# Shaping a minibinder against a MarR family regulator

The target is a MarR family transcriptional regulator, or possibly one domain of it. The binding site is a mostly helical surface where hydrophobic side chains lie beside charged ones.

Target sequence: MNIEQPNYLDVEVLKQFRIVFRSVRKHFQSVEQELGMSGAQLWALSEIDAQPGLTLSVLAKAMSLHQSTTSNLVEKLVSSGLVERKRSSQDARSVRLYPTQYGVDKLSLAPHPVKGLLPDALGRLPAPALARLHESLSALLDTMSQLELDAGESNPLSDH

The binder is a 64-residue miniprotein with two helices joined by a loop.

Starting design: SEEELRRRREELIIEYVEKLVESFEALYKIWESGSKKAQKKFDKLDREREEIEKMLEEIKEKLQ

A model of the two together, with the target as the first chain:
Amino acid sequence: MNIEQPNYLDVEVLKQFRIVFRSVRKHFQSVEQELGMSGAQLWALSEIDAQPGLTLSVLAKAMSLHQSTTSNLVEKLVSSGLVERKRSSQDARSVRLYPTQYGVDKLSLAPHPVKGLLPDALGRLPAPALARLHESLSALLDTMSQLELDAGESNPLSDH
Amino acid sequence: SEEELRRRREELIIEYVEKLVESFEALYKIWESGSKKAQKKFDKLDREREEIEKMLEEIKEKLQ
């Protein structure tokens, strides 16, 4: 017997994805309106403030971004006066990143959550709920495994 | 007809998924750089998906 559940839950799940994206978009909008910076810039600034003196490669790893993308973010933060670069006196190729006082002050005004709505929400989920979500998303991705992922090509850290 | 409604439902779901993928791409550009072009594209896609949801709800009611 074909019960309604499969035919109606697929649309409901698609609506859940749209709601997640809309909520994330709304948070990025408030970051831009209140601070004049992108969500990525805010996250990078917060990482540098949490670990003053970190290198570009450590920052890229912390954000799960390619080095070139991270370098562009740091360049914008430096040009905006929010971050400064300091070269090691022992190795001129060892560049370390520090927040400026202006950067620290900007961070104090940031709308929460600083990392972004979705990462913060995932971190607050009870462990059993997060495990069930992970299992369900894995099942979906397995079903999709025969599909080309051209639409997701910009996300090199997609599910594994 | 019921057959026509079911075929229309399938078409709408395909269109919805295509727009959802485009929305994710736009959202990433907004997050990364605050691109104004990407912001406008996301907002348009969000409205279009919302309209498709209304059409899907109407089809669901007619198929009950």
């Amino acid at each position: 017997m074909n019960i309604e559940q499969p035919n109606y839950l697929d649309v409901e799940v698609l609506k859940q994805f749209r709601i997640v994206f809309r909520s994330v978009r709304k948070h990025f909008q408030s970051v831009e309106q209140e601070l004049g910076m992108s969500g990525a810039q805010l996250w990078a600034l917060s990482e540098i403030d949490a670990q003053p003196g970190l290198t570009l490669s450590v920052l890229a790893k912390a954000m799960s971004l390619h080095q070139s993308t991270t370098s562009n973010l740091v360049e914008k933060l430096v040009s905006s006066g929010l971050v400064e670069r300091k070269r090691s006196s022992q190795d001129a190729r060892s560049v370390r990143l520090y927040p400026t006082q202006y950067g620290v002050d900007k961070l104090s005004l940031a709308p929460h959550p600083v990392k972004g709505l979705l990462p913060d929400a995932l971190g607050r989920l009870p462990a059993p709920a997060l495990a069930r979500l992970h299992e369900s998303l894995s099942a979906l991705l397995d079903t999709m495994s025969q599909l080309e992922l051209d639409a997701g090509e910009s996300n090199p850290l997609s599910d594994h | 007809s019921e057959e026509e409604l079911r075929r229309r439902r399938e078409e709408l779901i395909i269109e919805y998924v295509e727009k959802l993928v485009e929305s994710f791409e736009a959202l990433y550009k907004i997050w990364e750089s605050g691109s104004k072009k990407a912001q406008k594209k996301f907002d348009k896609l969000d409205r279009e998906r919302e309209e498709i949801e209304k059409m899907l709800e109407e089809i669901k009611e007619k198929l009950q």

All structures, and all judgments of whether binding rises, falls or holds, are computed rather than measured. Each variant is compared with the parent, the best design so far. Changes always refer to binder residues, and when several come together, any explanation is an inference.

## I13A, Y16V and E32V

Problem: Is predicted binding gained or reduced with I13A, Y16V and E32V?

Solution: Reduced, and no reliable bound structure emerges. In the parent's first helix, I13 and Y16 lie by the target's L14, while E32 meets the target's S38 and T69. Smaller side chains may leave these patches poorly covered, but the new contacts are unknown. The parent stays.

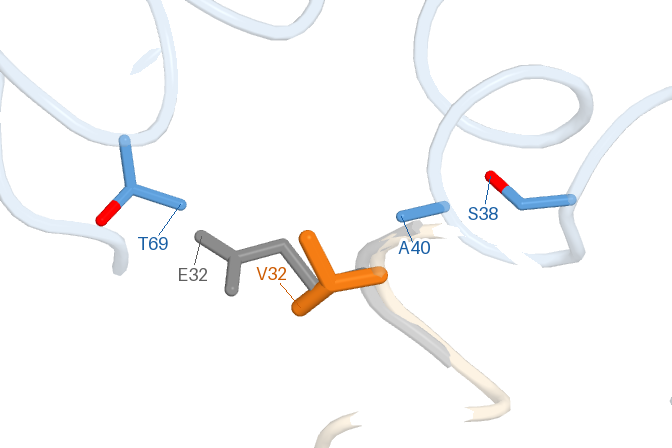
E32V near the target's S38, A40 and T69, with the old side chain gray, the new one orange and target residues blue. Throughout, dashed lines are the polar contacts of just the one model drawn; the description keeps to bonds found in a majority of the models.

## I13L and W31Y

Problem: Could I13L and W31Y give the binder a tighter predicted hold on the target?

Solution: No, a looser hold, so both are dropped. Position 13 stays marginal. W31, late in the first helix, nestles among the target's F28, G39, A40, W43 and L65. Tyrosine loses W43, L65 and the backbone hydrogen bonds to S38 and G39, suggesting that this pocket needs tryptophan's larger double ring.

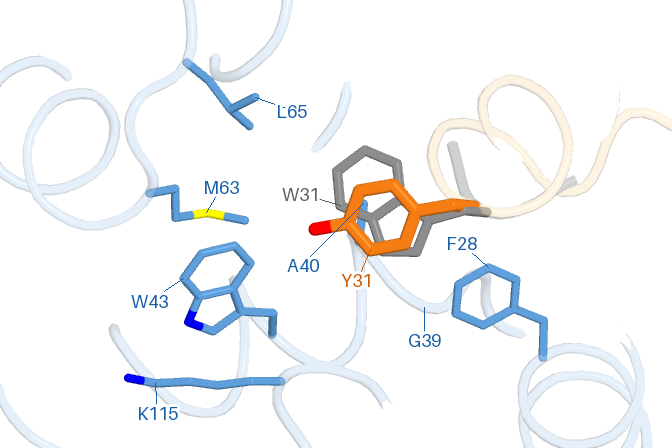
W31Y among the target's F28, G39, A40, W43 and L65.

## G34K, D46K and K60R

Problem: Do G34K, D46K and K60R weaken predicted binding?

Solution: Yes, greatly, and the binder's placement becomes uncertain. In the parent, loop residue G34 grazes the target's S38, and K60 rests on the target's Y8. D46, in the second helix, forms salt bridges with the target's R18 and R22, so lysine there plausibly turns attraction into repulsion. None is kept.

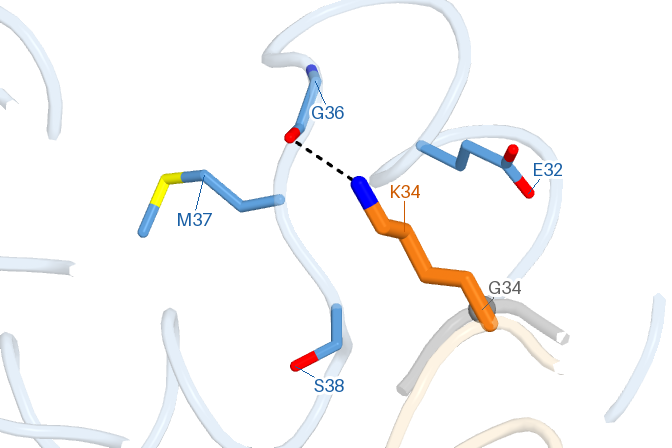
G34K near the target's E32, G36, M37 and S38.

## S23R, E25L and E53W

Problem: Is binding expected to be gained or reduced with S23R, E25L and E53W?

Solution: Sharply reduced, with no trustworthy model of the complex. The parent's S23 skims the target's F21, E25 has no lasting contact, and E53 pairs with the target's R18. Bulky replacements at 23 and 53 may crowd the interface, and arginine adds positive charge near a basic surface. The parent stands.

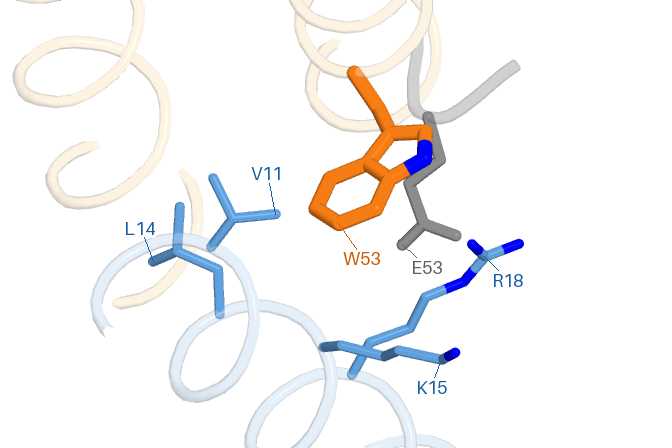
E53W beside the target's V11, L14, K15 and R18.

## E32L, E53L and K60N

Problem: Could E32L, E53L and K60N tighten the modelled hold?

Solution: Yes, a tighter hold, and this variant becomes the parent. L32 keeps its backbone hydrogen bond to the target's S38 and reaches beyond T69 to L73, a hydrophobic neighbor that should suit leucine. The binder's W31 also gains the target's M63. In the second helix, L53 retains the target's K15 but gives up the R18 salt bridge, and N60 slips off Y8. Better nonpolar packing may outweigh those losses.

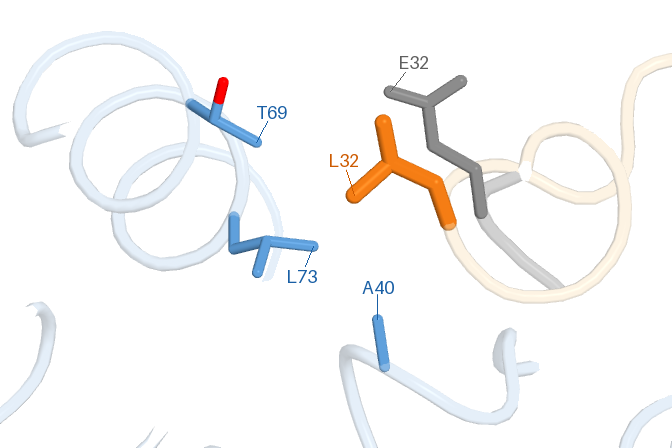
E32L beside the target's A40, T69 and L73.

## E18Q, F24Y and Q39A

Problem: Do E18Q, F24Y and Q39A weaken computed binding?

Solution: No, binding looks unaffected, and the parent is retained. Position 18 stays clear of the target, and Y24 meets the target's F21 as phenylalanine did. A39, in the second helix, loses most of glutamine's contact with the target's R25, so that contact appears dispensable here.

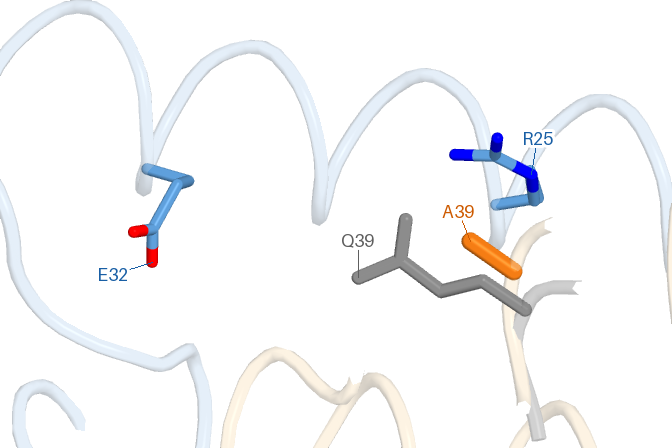
Q39A near the target's R25 and E32.

## I14M, E18D and Y28L

Problem: Is modelled binding gained or reduced with I14M, E18D and Y28L?

Solution: Neither; it is essentially unchanged. All three lie in the first helix. Positions 14 and 18 make no persistent contact before or after, and L28 loses only tyrosine's glancing touch on the target's L65 and T69. Little seems at stake here, and the parent stays.

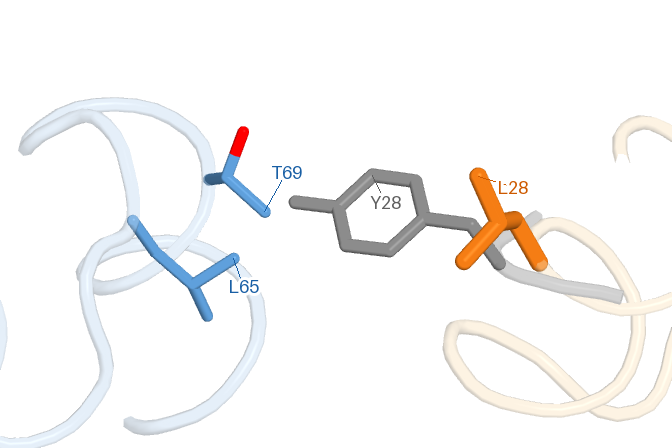
Y28L near the target's L65 and T69.

## F24M and E50G

Problem: Could F24M and E50G give a tighter predicted hold?

Solution: Yes, and both carry forward. Flexible M24 keeps the contact with the target's F21. G50, in the second helix, surrenders a salt bridge with the target's R18, while the binder's D46 gains a backbone hydrogen bond to that arginine. Removing a side chain may let R18 settle differently, though neither change is tested alone.

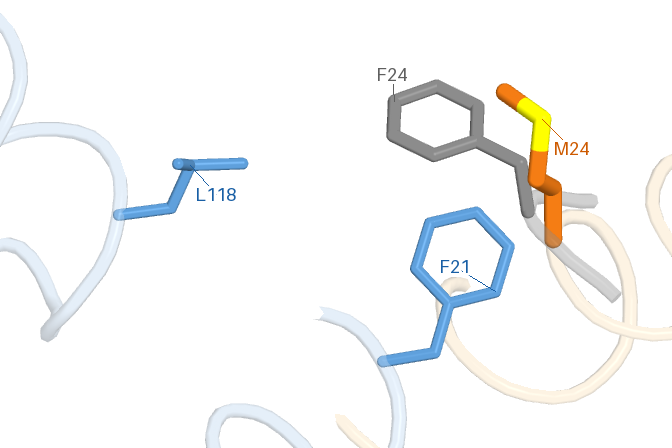
F24M with the target's F21 and L118.

## L27I, F42W and E61G

Problem: Are L27I, F42W and E61G expected to weaken binding?

Solution: Yes, they are, so the parent remains. L27, in the first helix, spans the target's F21, V24, R25 and F28; isoleucine, which branches closer to the backbone, loses F21. Across in the second helix, W42 adds the target's R22 to F21 and R25, evidently without rescuing the variant. Position 61 stays out of contact, although glycine could loosen its helix.

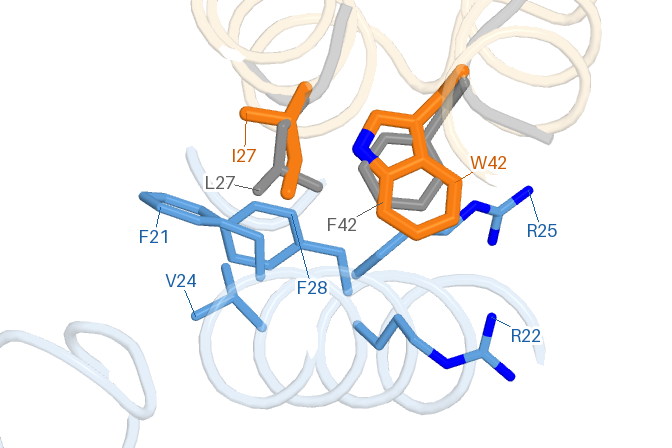
L27I and F42W against the target's F21, R22, V24, R25 and F28.

## D46L and N60H

Problem: Is computed binding gained or reduced with D46L and N60H?

Solution: Greatly reduced, and both are discarded. H60 lies against the target's Y8, as N60 does in the current parent. L46 still touches the target's R18 and R22 but cannot form either salt bridge. The lost negative charge is the likeliest cause, since nonpolar contact does little to offset two neighboring arginines.

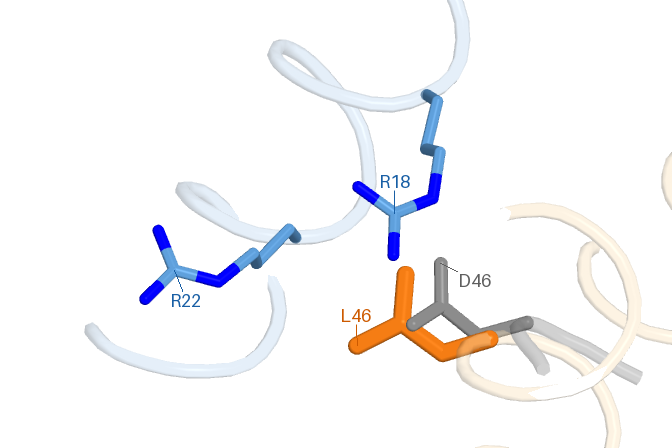
D46L facing the target's R18 and R22.

## I14V, S23A and E57D

Problem: Could I14V, S23A and E57D tighten the predicted hold?

Solution: No, the hold stays similar, and the parent is unchanged. Position 14 remains off the interface, and D57, late in the second helix, preserves glutamate's salt bridge with the target's K15. A23 loses the target's F21 and the binder's W31 loses the target's M63, at no evident net cost.

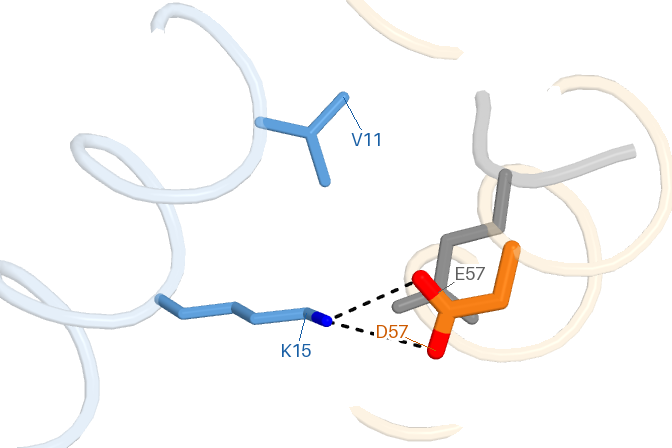
E57D near the target's V11 and K15.

## S23A, M24G and E57D

Problem: Do S23A, M24G and E57D weaken modelled binding?

Solution: No, they strengthen it, giving a new parent. A23 now rests on the target's F21, G24 hardly reaches it, and D57 keeps the target's K15. The binder's I30 gains the target's R25. The previous variant shares two of these changes, which points toward M24G in this setting, though that variant also carries I14V. Less bulk at 24 may let the first helix seat more closely.

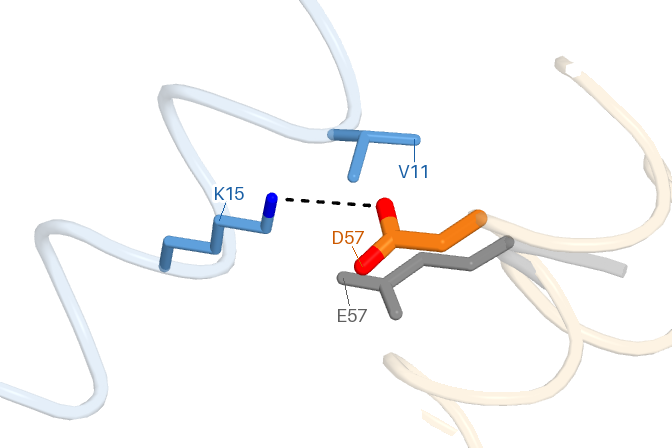
E57D alongside the target's V11 and K15.

## Y16R, F42L and D57N

Problem: Is predicted binding gained or reduced with Y16R, F42L and D57N?

Solution: Strongly reduced, so none is adopted. R16 loses tyrosine's hydrogen bond to the backbone of the target's L14 and puts positive charge near the target's R18. L42 no longer reaches the target's F21, and neutral N57 forfeits the K15 salt bridge. Poorer packing and a poorer charge match probably combine.

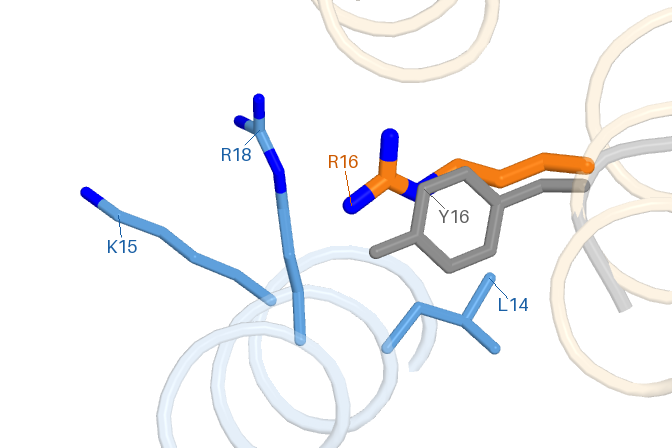
Y16R near the target's L14, K15 and R18.

## F42Y, D46S and L53F

Problem: Could F42Y, D46S and L53F give a tighter computed hold?

Solution: No, a far looser one, and the parent stays. F53 expands from the target's K15 onto V11, L14 and R18. However, Y42 loses the target's F21, and S46 loses both arginine salt bridges. Extra contact at one position apparently cannot replace the charge pairing and aromatic packing lost at the others.

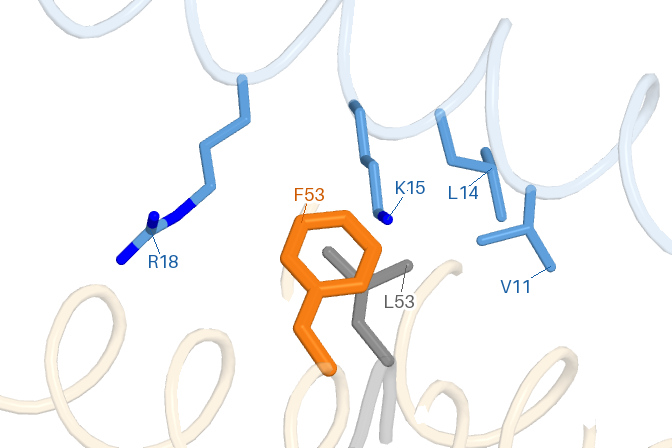
L53F against the target's V11, L14, K15 and R18.

## L27R, K36R and R49K

Problem: Do L27R, K36R and R49K weaken predicted binding?

Solution: Yes, severely, leaving no dependable bound arrangement. K36R and R49K conserve charge at second-helix positions with little or no target contact in the parent. L27R is the stronger suspect, because it puts a charge into a largely hydrophobic patch beside the target's R25. All are dropped.

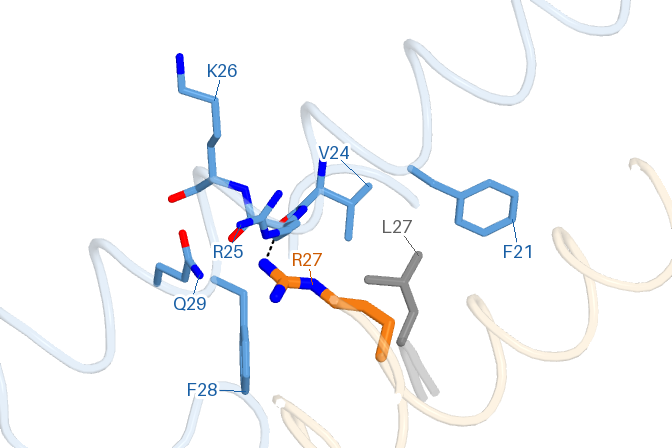
L27R near the target's F21, V24, R25 and F28.

## I13V, L20F and A23F

Problem: Is binding expected to be gained or reduced with I13V, L20F and A23F?

Solution: Reduced, so the parent stands. Along the first helix, shorter V13 retreats from the target's L14. F20 keeps the target's F17 but loses F21, which F23 contacts as alanine did. Two added rings may fit this aromatic surface less snugly than leucine and alanine.

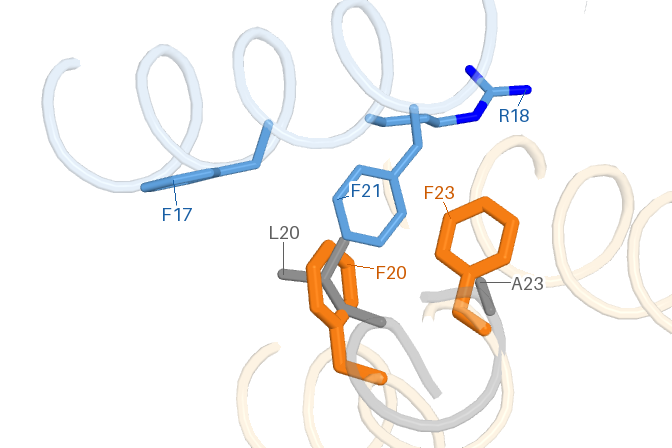
L20F and A23F beside the target's F17, R18 and F21.

## Y16Q, L32Q and F42L

Problem: Could Y16Q, L32Q and F42L tighten the modelled hold?

Solution: No, it loosens, and none is kept. Q16 still touches the target's L14 but lacks the hydrogen bond. Polar Q32 keeps its backbone bond to the target's S38 while losing T69 and L73, and L42 again misses the target's F21. These separate losses plausibly add up.

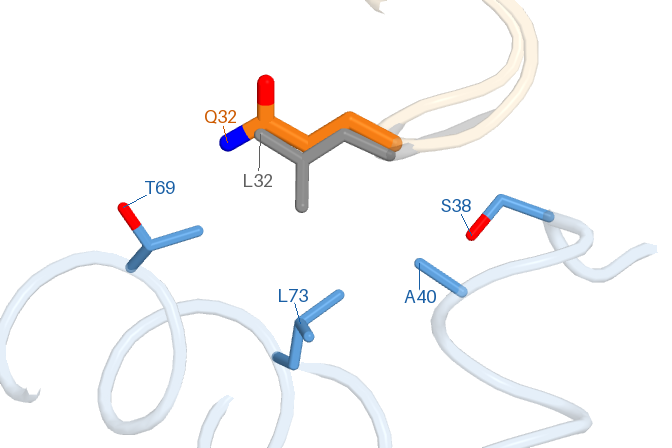
L32Q near the target's S38, A40, T69 and L73.

## A23R, L32I and L53N

Problem: Do A23R, L32I and L53N weaken computed binding?

Solution: Yes, by a wide margin, and the parent remains. R23 keeps the target's F21 but presses against its like-charged R18, while the binder's D46 loses its backbone hydrogen bond to R18. N53 still meets the target's K15. I32 loses the target's T69 and L73 despite being hydrophobic, suggesting that shape matters too.

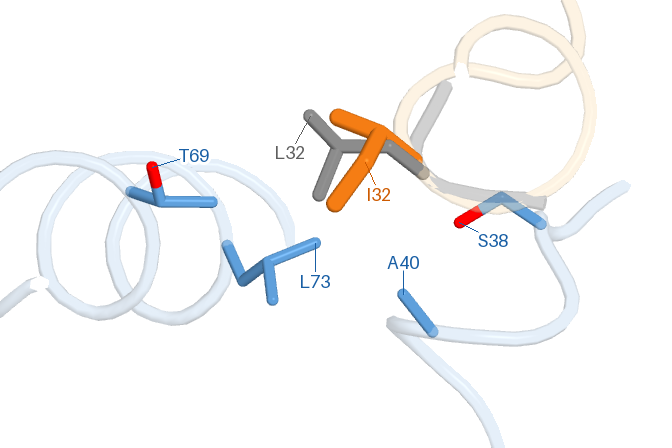
L32I near the target's S38, A40, T69 and L73.

## The resulting design

The best design is the parent formed by S23A, M24G and E57D. Relative to the start, it carries S23A, F24G, E32L, E50G, E53L, E57D and K60N. It is predicted to bind far better, and its interface is modelled with confidence.

Final design: SEEELRRRREELIIEYVEKLVEAGEALYKIWLSGSKKAQKKFDKLDRERGEILKMLDEINEKLQ

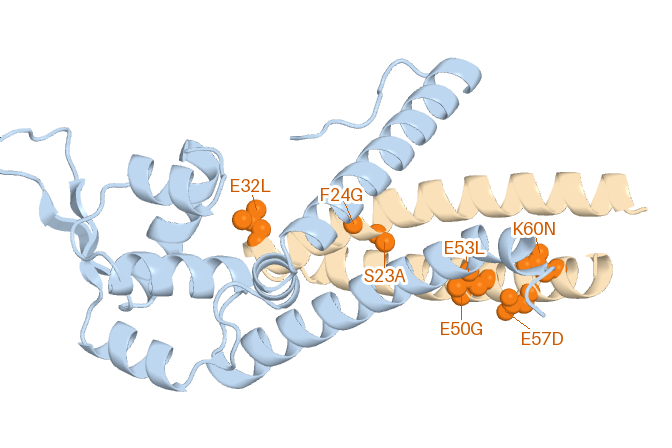
The final complex, with the target pale blue, the binder pale orange and side chains that differ from the start as orange spheres.

## What this target wants

The predictions favor a well-fitted hydrophobic face on the binder's first helix. W31 fills the pocket around the target's F28 and W43, and L32 covers the target's T69 and L73. The binder's L20 and L27, joined by F42 from the second helix, surround the target's F21, with small residues preferred at binder positions 23 and 24. The binder's I13 and Y16 cover the target's L14.

On the second helix, the predictions favor acids facing the target's basic residues, above all D46 opposite R18 and R22, with D43 opposite R25 and D57 opposite K15. Not every salt bridge is needed, since binder positions 50 and 53 give theirs up in variants predicted to improve.

Because changes come in groups, the cautions are inferences. The predictions argue against removing the charge at binder position 46, placing arginine at 16, 23 or 27, shrinking W31, and assuming that a similar hydrophobic side chain can stand in at 20, 27, 32 or 42.